Scientist: The target is a ricin B lectin domain-containing protein from Galerina marginata: MSLAPGIYLIRNRKTGFYIVPNNKTSSGDLVTTIKIGDQVPKEAKLTVSVDRTGVYTIESDSNLSVADSGKTDKNGKRYLEWQEGDYQWSIKAASTGLWNIKLVNDPKFAADNFTIGRNVILVENGDASETRWEFVSSG

The starting antibody Fv, numbered sequentially along each chain, is: VH: DVQLQESGPSLVKPSQTLSLTCSVTGDFKTRSSASWIRKFPGNRLEYMGYVNYLGNTHYNPSLKSRISITRDTSKNQYYLDLNSVTTEDTATYYCANGKLVYWGQGTLVTVSA VL: DIVLTQSPATLSVTPGNSVSLSCRASQSVGPMLHWYQQKSHESPRLLIKAATLLLSGIPSRFSGSGSGTDFTLSINSVETEDFGMYFCQQSYGESTTFGGGTKLEIK

Predicted structure:
Amino acid sequence: MSLAPGIYLIRNRKTGFYIVPNNKTSSGDLVTTIKIGDQVPKEAKLTVSVDRTGVYTIESDSNLSVADSGKTDKNGKRYLEWQEGDYQWSIKAASTGLWNIKLVNDPKFAADNFTIGRNVILVENGDASETRWEFVSSG
Amino acid sequence: DVQLQESGPSLVKPSQTLSLTCSVTGDFKTRSSASWIRKFPGNRLEYMGYVNYLGNTHYNPSLKSRISITRDTSKNQYYLDLNSVTTEDTATYYCANGKLVYWGQGTLVTVSA
Amino acid sequence: DIVLTQSPATLSVTPGNSVSLSCRASQSVGPMLHWYQQKSHESPRLLIKAATLLLSGIPSRFSGSGSGTDFTLSINSVETEDFGMYFCQQSYGESTTFGGGTKLEIK
């Protein structure tokens, strides 16, 4: 089962929080998660694309891509940032309706960092609920 | 900001290889894919193909026997080679990122005897 | 290949009036239909992603609708800077294809 391309809200299974840039997000800013209330902000609608080789991108309405920063924070956690360009991910079904977002050739998985701030980090164990993301069709 | 610019010859003879360079500024190494698109006289656009940041390619089937798209990460450059051109290949050639958000200015290539 | 048919080929409009531009796909592309503006001597500019998502920085008078095979770009109260070519582009099929374009010109 593969994730169809389209517009999605991306929600973490563990936290229920969504990946959302804001209207001031710039290249280099942290990818974070937030709680969404009664109204879905426009910025929460992310474009998910896939190429013929099965490789995905996740983009804001300002064409910033969810990307591995290649950097670690003060607690040693490798984190994601918004970047210009076409950063590519492997998105695979983890269970019915839930997906892992991982580096293409590397067993590192995007996880909501529920214990240290609200940033999205890379972890090596894809089985935990914080590595499970729901892609809610919004388009 | 990512910026793209095409360079290469403006005139190519039939049966020769058309070779173009796309030069990219910005963070190329981790997130750039490049596409080539051409615009024929009469405003028709044709997607030619891409190379992604891993070096994997996809080509428009109508061009697959004649096209090669390559990259040189040390120079932040992408290349288009189109073999065995005819006058039907006269067009403005654009490079763009894989998502077709950032486009070069375009370069007109005329194929004429 | 998935053929995108744009109509009309040319659309003449007085500034202040509203218009709709049509793009029809030869087979379903789901929501993966995108709209571009291209003015003379410029490169294409992406306006709308995935049928309906208006990009940041694009005026709110632009909107997109549709899914599957029938898509519409709407411009509410056309302004003089809006004149130029408009293209649809699909990213669903094996290869990306573009529509033939609609020229928006002053009446």

All structures and outcomes here are computed predictions, untested by experiment.

The first round tries light-chain Pro31Lys, where the proline only grazes target Pro5 and Gly6. What happens?

Colleague: The mutant is inferior by the score, so the starting design remains the incumbent. The lysine lies against target Gly139 and hydrogen-bonds to its backbone, but that may not repay the loss of proline's rigidity.

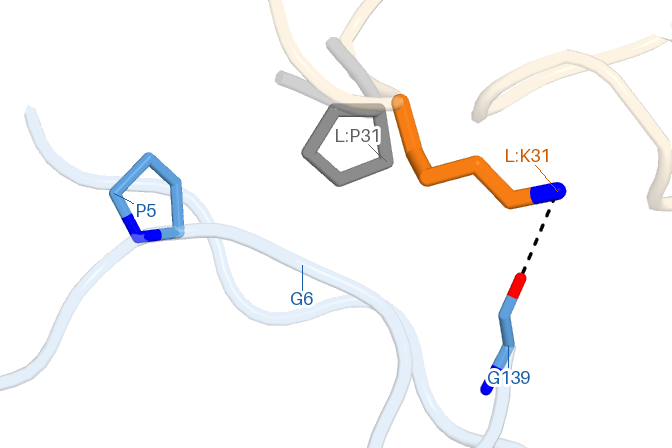
Light-chain Pro31Lys with target Pro5, Gly6 and Gly139; the old side chain is gray, the new one orange and target residues blue. Each close-up shows one of several predicted models, with close polar atoms joined by dashes; the description keeps to bonds found in a majority of the models.

Scientist: What about heavy-chain Gly98Arg + light-chain Ser56Asp?

Colleague: The glycine's backbone hydrogen-bonds to target Asp86, while the serine shares a backbone hydrogen bond with target Asp61 and touches Ser62. By the score, the pair is inferior. No reliable binding arrangement is predicted, so contacts cannot explain the result.

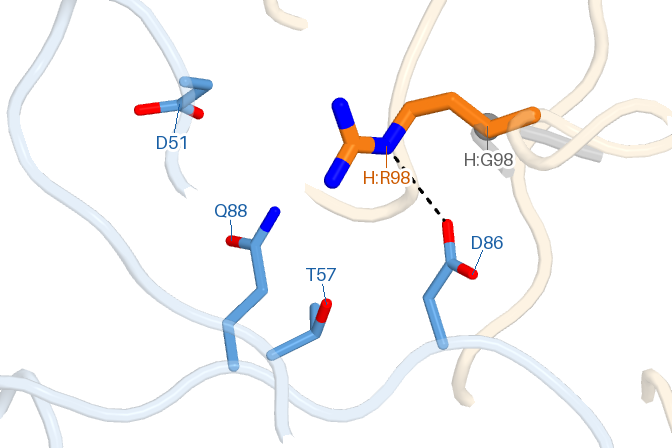
Heavy-chain Gly98Arg with target Asp51, Thr57, Asp86 and Gln88.

Scientist: And light-chain Thr52Ser + Leu55Tyr?

Colleague: The threonine brushes target Ile7, and the leucine rests against target Asp61. This design is also inferior to the incumbent. Its placement on the target is uncertain, and neither mutation can be blamed alone.

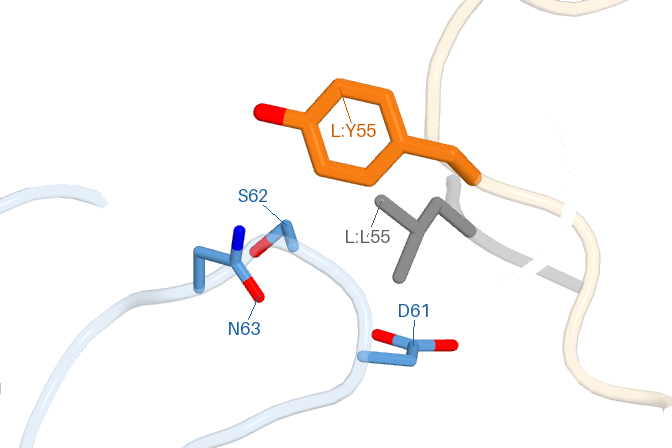
Light-chain Leu55Tyr with target Asp61, Ser62 and Asn63.

Scientist: How does heavy-chain Thr30Tyr + Arg31Ser fare?

Colleague: The threonine has no stable target contact, and the arginine leans on target Tyr87. The result is inferior by the score. The new tyrosine finds no steady partner, while the serine keeps the Tyr87 contact and adds a backbone hydrogen bond with target Asp86. Heavy-chain Lys99 loses its packing against target Glu59, which may contribute.

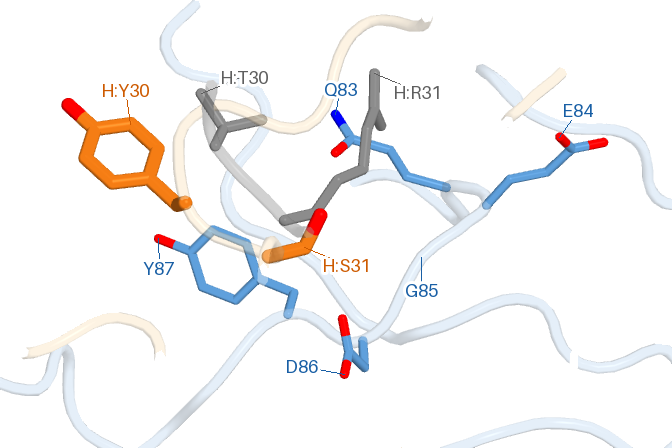
Heavy-chain Thr30Tyr + Arg31Ser with target Gln83 through Tyr87.

Scientist: What does light-chain Leu55Gln do, replacing the leucine that touches target Asp61?

Colleague: It comes out about level, and the incumbent stays. The glutamine's amide hydrogen-bonds to target Asn63, but light-chain Leu54 and Ser56 lose their backbone hydrogen bonds to target Lys42 and Asp61, respectively. Gains and losses plausibly cancel.

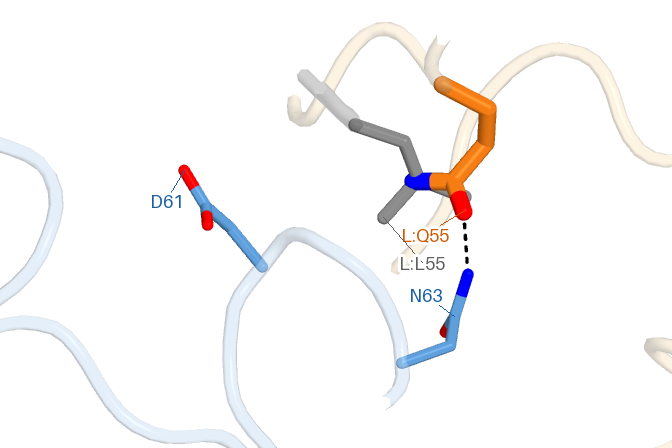
Light-chain Leu55Gln with target Asp61 and Asn63.

Scientist: And heavy-chain Thr30Asn, at the threonine with no steady partner?

Colleague: The score is essentially unchanged, so the mutation is not kept. The asparagine just skims target Tyr87, and heavy-chain Phe28 gains contact with target Gly85. Position 30 seems to offer little direct grip.

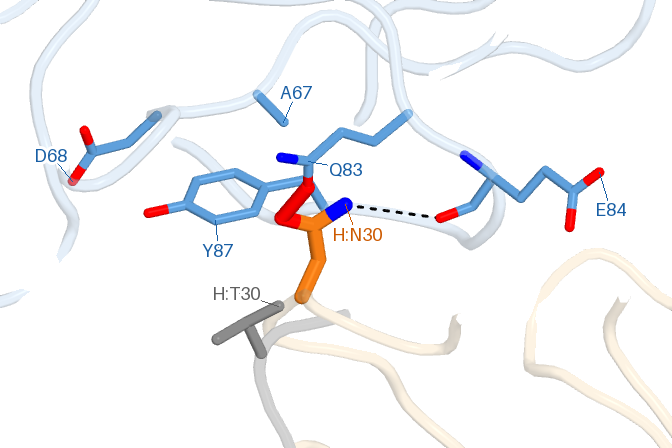
Heavy-chain Thr30Asn with target Gln83, Glu84 and Tyr87.

Scientist: The next round is heavy-chain Asn56Leu + light-chain Leu55Phe. What changes?

Colleague: The asparagine hardly reaches target Thr53, and the light-chain leucine sits against target Asp61. Replacing both gives an inferior design by the score. Without a dependable predicted complex, the cause stays open.

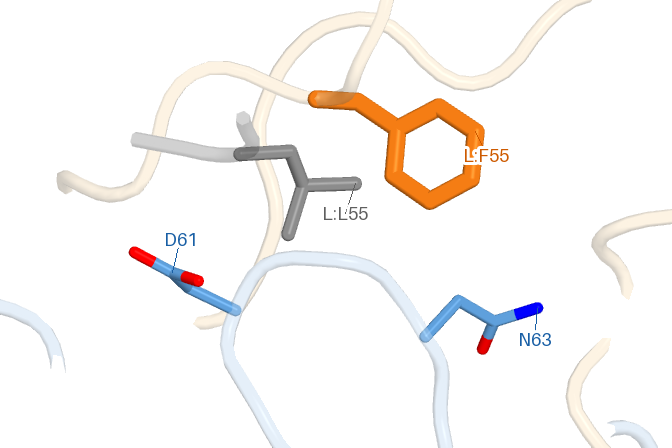
Light-chain Leu55Phe with target Asp61 and Asn63.

Scientist: What of heavy-chain His58Tyr + light-chain Leu55Gln?

Colleague: The histidine touches and hydrogen-bonds to target Arg52, and the leucine contacts target Asp61. This roughly ties with the incumbent, still the starting design. The tyrosine keeps only the packing. The glutamine hydrogen-bonds to target Asn63 and the Asp61 backbone, but its neighbors again lose their backbone bonds, suggesting another even trade.

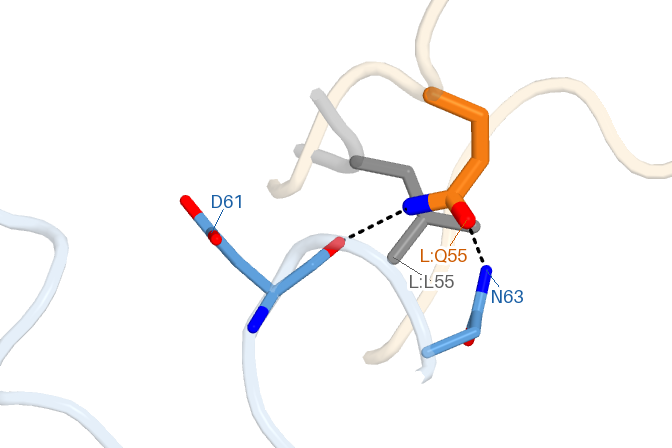
Light-chain Leu55Gln beside target Asp61 and Asn63.

Scientist: How about heavy-chain Tyr53Phe + Lys99Arg?

Colleague: The tyrosine, in CDR-H2, rests on target Gln88. The lysine, in CDR-H3, touches target Glu59 and forms a salt bridge with Asp86. The pair is superior by the score and becomes the incumbent.

Phenylalanine contacts target Val104 as well as Gln88. Arginine moves the salt bridge to target Glu59, still touches Asp86 and hydrogen-bonds to the Gly85 backbone. Heavy-chain Asn52 also gains a hydrogen bond to target Asp51. Either the added nonpolar contact or the new polar bonds could be responsible.

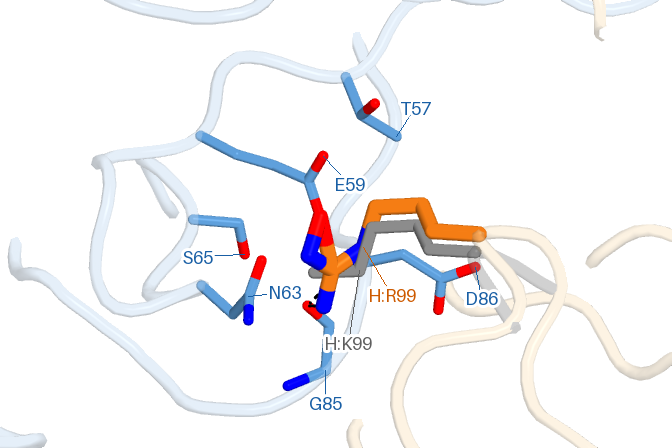
Heavy-chain Lys99Arg with target Glu59, Gly85 and Asp86.

Scientist: From there, what does heavy-chain Asn52Leu + Phe53Leu do?

Colleague: The asparagine hydrogen-bonds to target Asp51 and Thr53, and the phenylalanine covers target Gln88 and Val104. The score rates this mutant inferior. Leu52 merely touches Thr53, while Leu53 grazes Gln88 and misses Val104. Leucine offers neither an amide nor a broad ring, and either loss could matter.

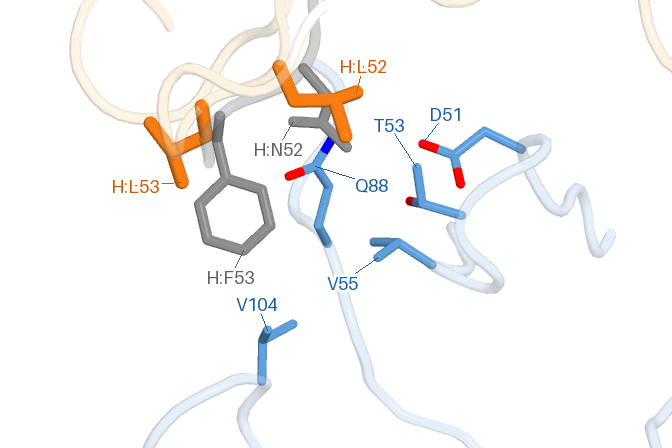
Heavy-chain Asn52Leu + Phe53Leu with target Asp51, Thr53, Gln88 and Val104.

Scientist: Heavy-chain Arg99Ser replaces the arginine that engages target Glu59, Gly85 and Asp86. How does it compare?

Colleague: It is superior by the score and is carried forward. Serine hydrogen-bonds to target Glu59, and light-chain Leu55 picks up packing against target Asp61. A positive charge is apparently unnecessary here, despite the acidic surroundings. A short hydroxyl side chain may satisfy Glu59 without the cost of confining a long, charged one.

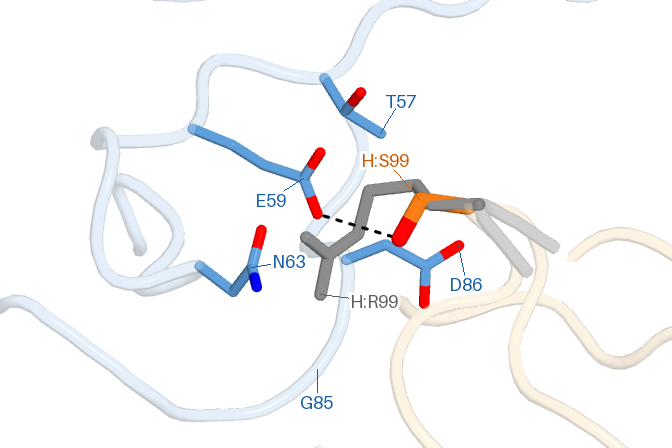
Heavy-chain Arg99Ser with target Glu59, Gly85 and Asp86.

Scientist: And heavy-chain Phe53Trp, at the ring lying on target Gln88 and Val104?

Colleague: That proves inferior to the incumbent. Tryptophan keeps both contacts, and its side chain hydrogen-bonds to Gln88 in place of a bond from the phenylalanine's backbone. Light-chain Leu55 loses contact with target Asn63, so the larger ring may shift the overall fit.

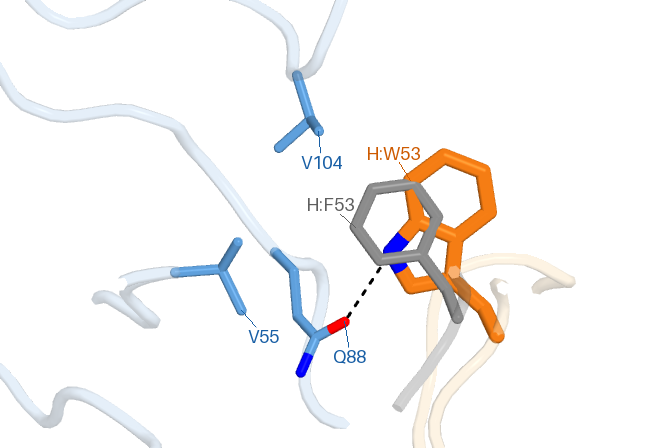
Heavy-chain Phe53Trp with target Val55, Gln88 and Val104.

Scientist: What comes of heavy-chain Tyr50Phe + light-chain Ser56Val?

Colleague: The tyrosine touches target Asp51 and hydrogen-bonds to the Arg52 backbone. The serine touches target Ser62 and shares a backbone hydrogen bond with Asp61. Superior by the score, this design becomes the incumbent.

Phenylalanine keeps the Asp51 contact and gives up the hydrogen bond. Valine preserves the serine's interactions and also nestles against Asp61. That extra packing may help, though neither mutation is tested alone.

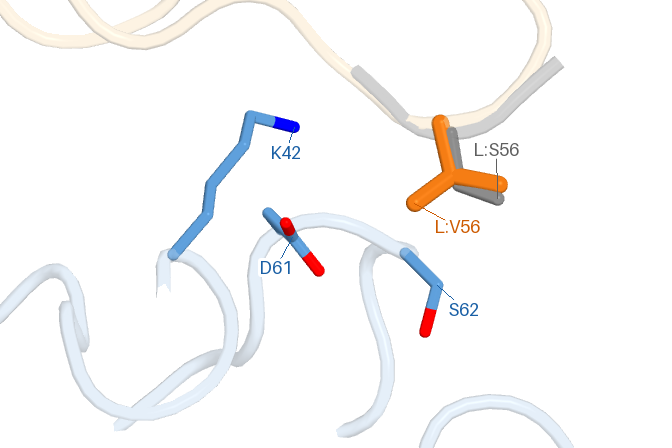
Light-chain Ser56Val with target Lys42, Asp61 and Ser62.

Scientist: What about heavy-chain Ser32Tyr + light-chain Leu55Phe?

Colleague: The serine sits against target Asp86 and hydrogen-bonds to its backbone, while the leucine contacts target Asp61 and Asn63. The mutant is far inferior by the score. Tyrosine only brushes target Gly85 and Asp86, and phenylalanine retains just Asn63. Heavy-chain Val2, Arg31 and Ser33 lose hydrogen bonds too, suggesting that added bulk at one or both sites disturbs a close fit.

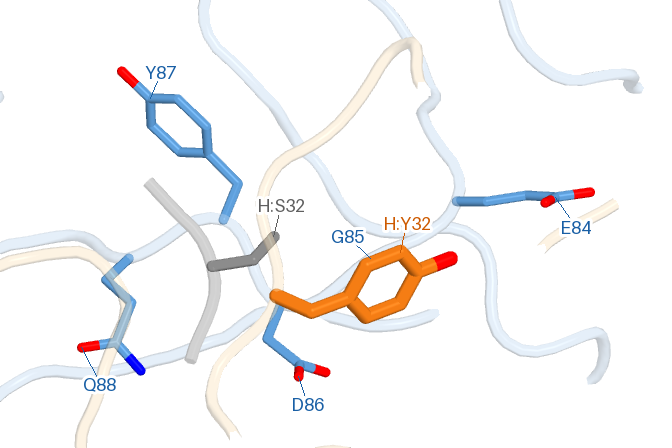
Heavy-chain Ser32Tyr with target Glu84 through Gln88.

Scientist: And heavy-chain Asn52Tyr + light-chain Leu54Arg?

Colleague: The asparagine hydrogen-bonds to target Thr53, and the leucine's backbone to target Lys42. By the score, this is inferior by a wide margin. Arginine keeps that backbone bond. Tyrosine trades Thr53 for a hydrogen bond to target Asp51 and presses against Gln88, while heavy-chain Arg31 and Phe53 lose their backbone bonds to Gln88. Crowding there is plausible, but the arginine may share the blame.

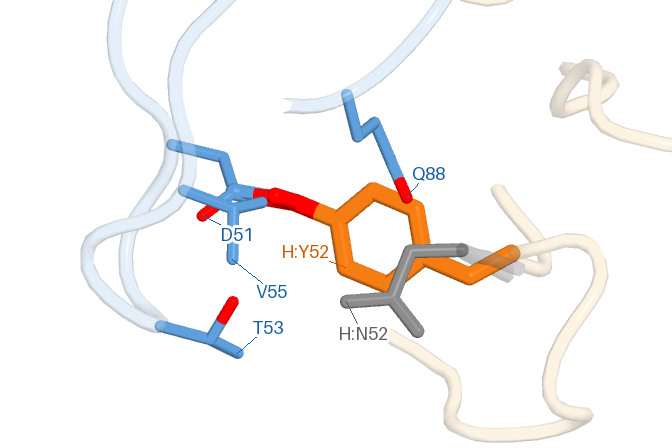
Heavy-chain Asn52Tyr with target Asp51, Thr53 and Gln88.

Scientist: Which design is best overall?

Colleague: The one carrying heavy-chain Tyr50Phe + Tyr53Phe + Lys99Ser and light-chain Ser56Val. It is far superior to the start by the score, with a confidently predicted interface. Its sequence is: VH: DVQLQESGPSLVKPSQTLSLTCSVTGDFKTRSSASWIRKFPGNRLEYMGFVNFLGNTHYNPSLKSRISITRDTSKNQYYLDLNSVTTEDTATYYCANGSLVYWGQGTLVTVSA VL: DIVLTQSPATLSVTPGNSVSLSCRASQSVGPMLHWYQQKSHESPRLLIKAATLLLVGIPSRFSGSGSGTDFTLSINSVETEDFGMYFCQQSYGESTTFGGGTKLEIK

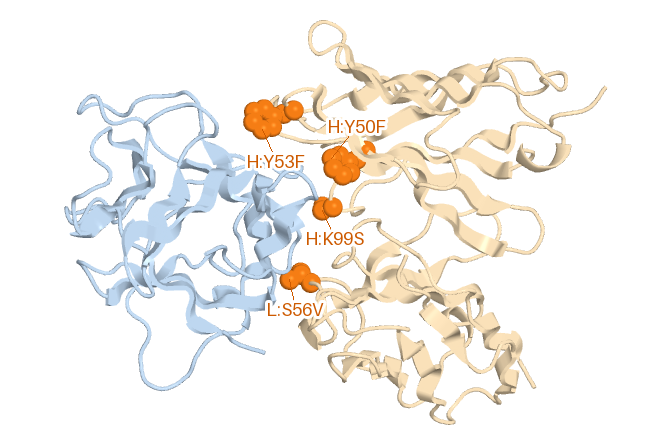
The final complex, with the target pale blue, the binder pale orange and side chains differing from the start as orange spheres.

Scientist: So what does this target want from a binder?

Colleague: The predictions favor small residues against its acidic patch. Heavy-chain Ser32, Ser33 and Gly98 hydrogen-bond to target Asp86, and serine is preferred to arginine at heavy-chain 99, facing target Glu59. They also favor phenylalanine at heavy-chain 53, over target Gln88 and Val104, with a compact polar asparagine at 52. The ring at heavy-chain 50 can do without its hydroxyl.

On the other chain, they favor keeping the backbone bonds from light-chain 54 and 56 to target Lys42 and Asp61, with modest aliphatic side chains at 55 and 56, though glutamine is tolerated at 55. Light-chain Lys49 and Glu94 supply modelled salt bridges to target Glu59 and Arg52, respectively, but no round tests them.

The predictions disfavor tryptophan at heavy-chain 53 and lysine at light-chain 31. They also caution against aromatic rings at heavy-chain 32 and 52 or light-chain 55, although that evidence comes only from paired mutations. Overall, they favor adding contact where the existing backbone hydrogen bonds survive.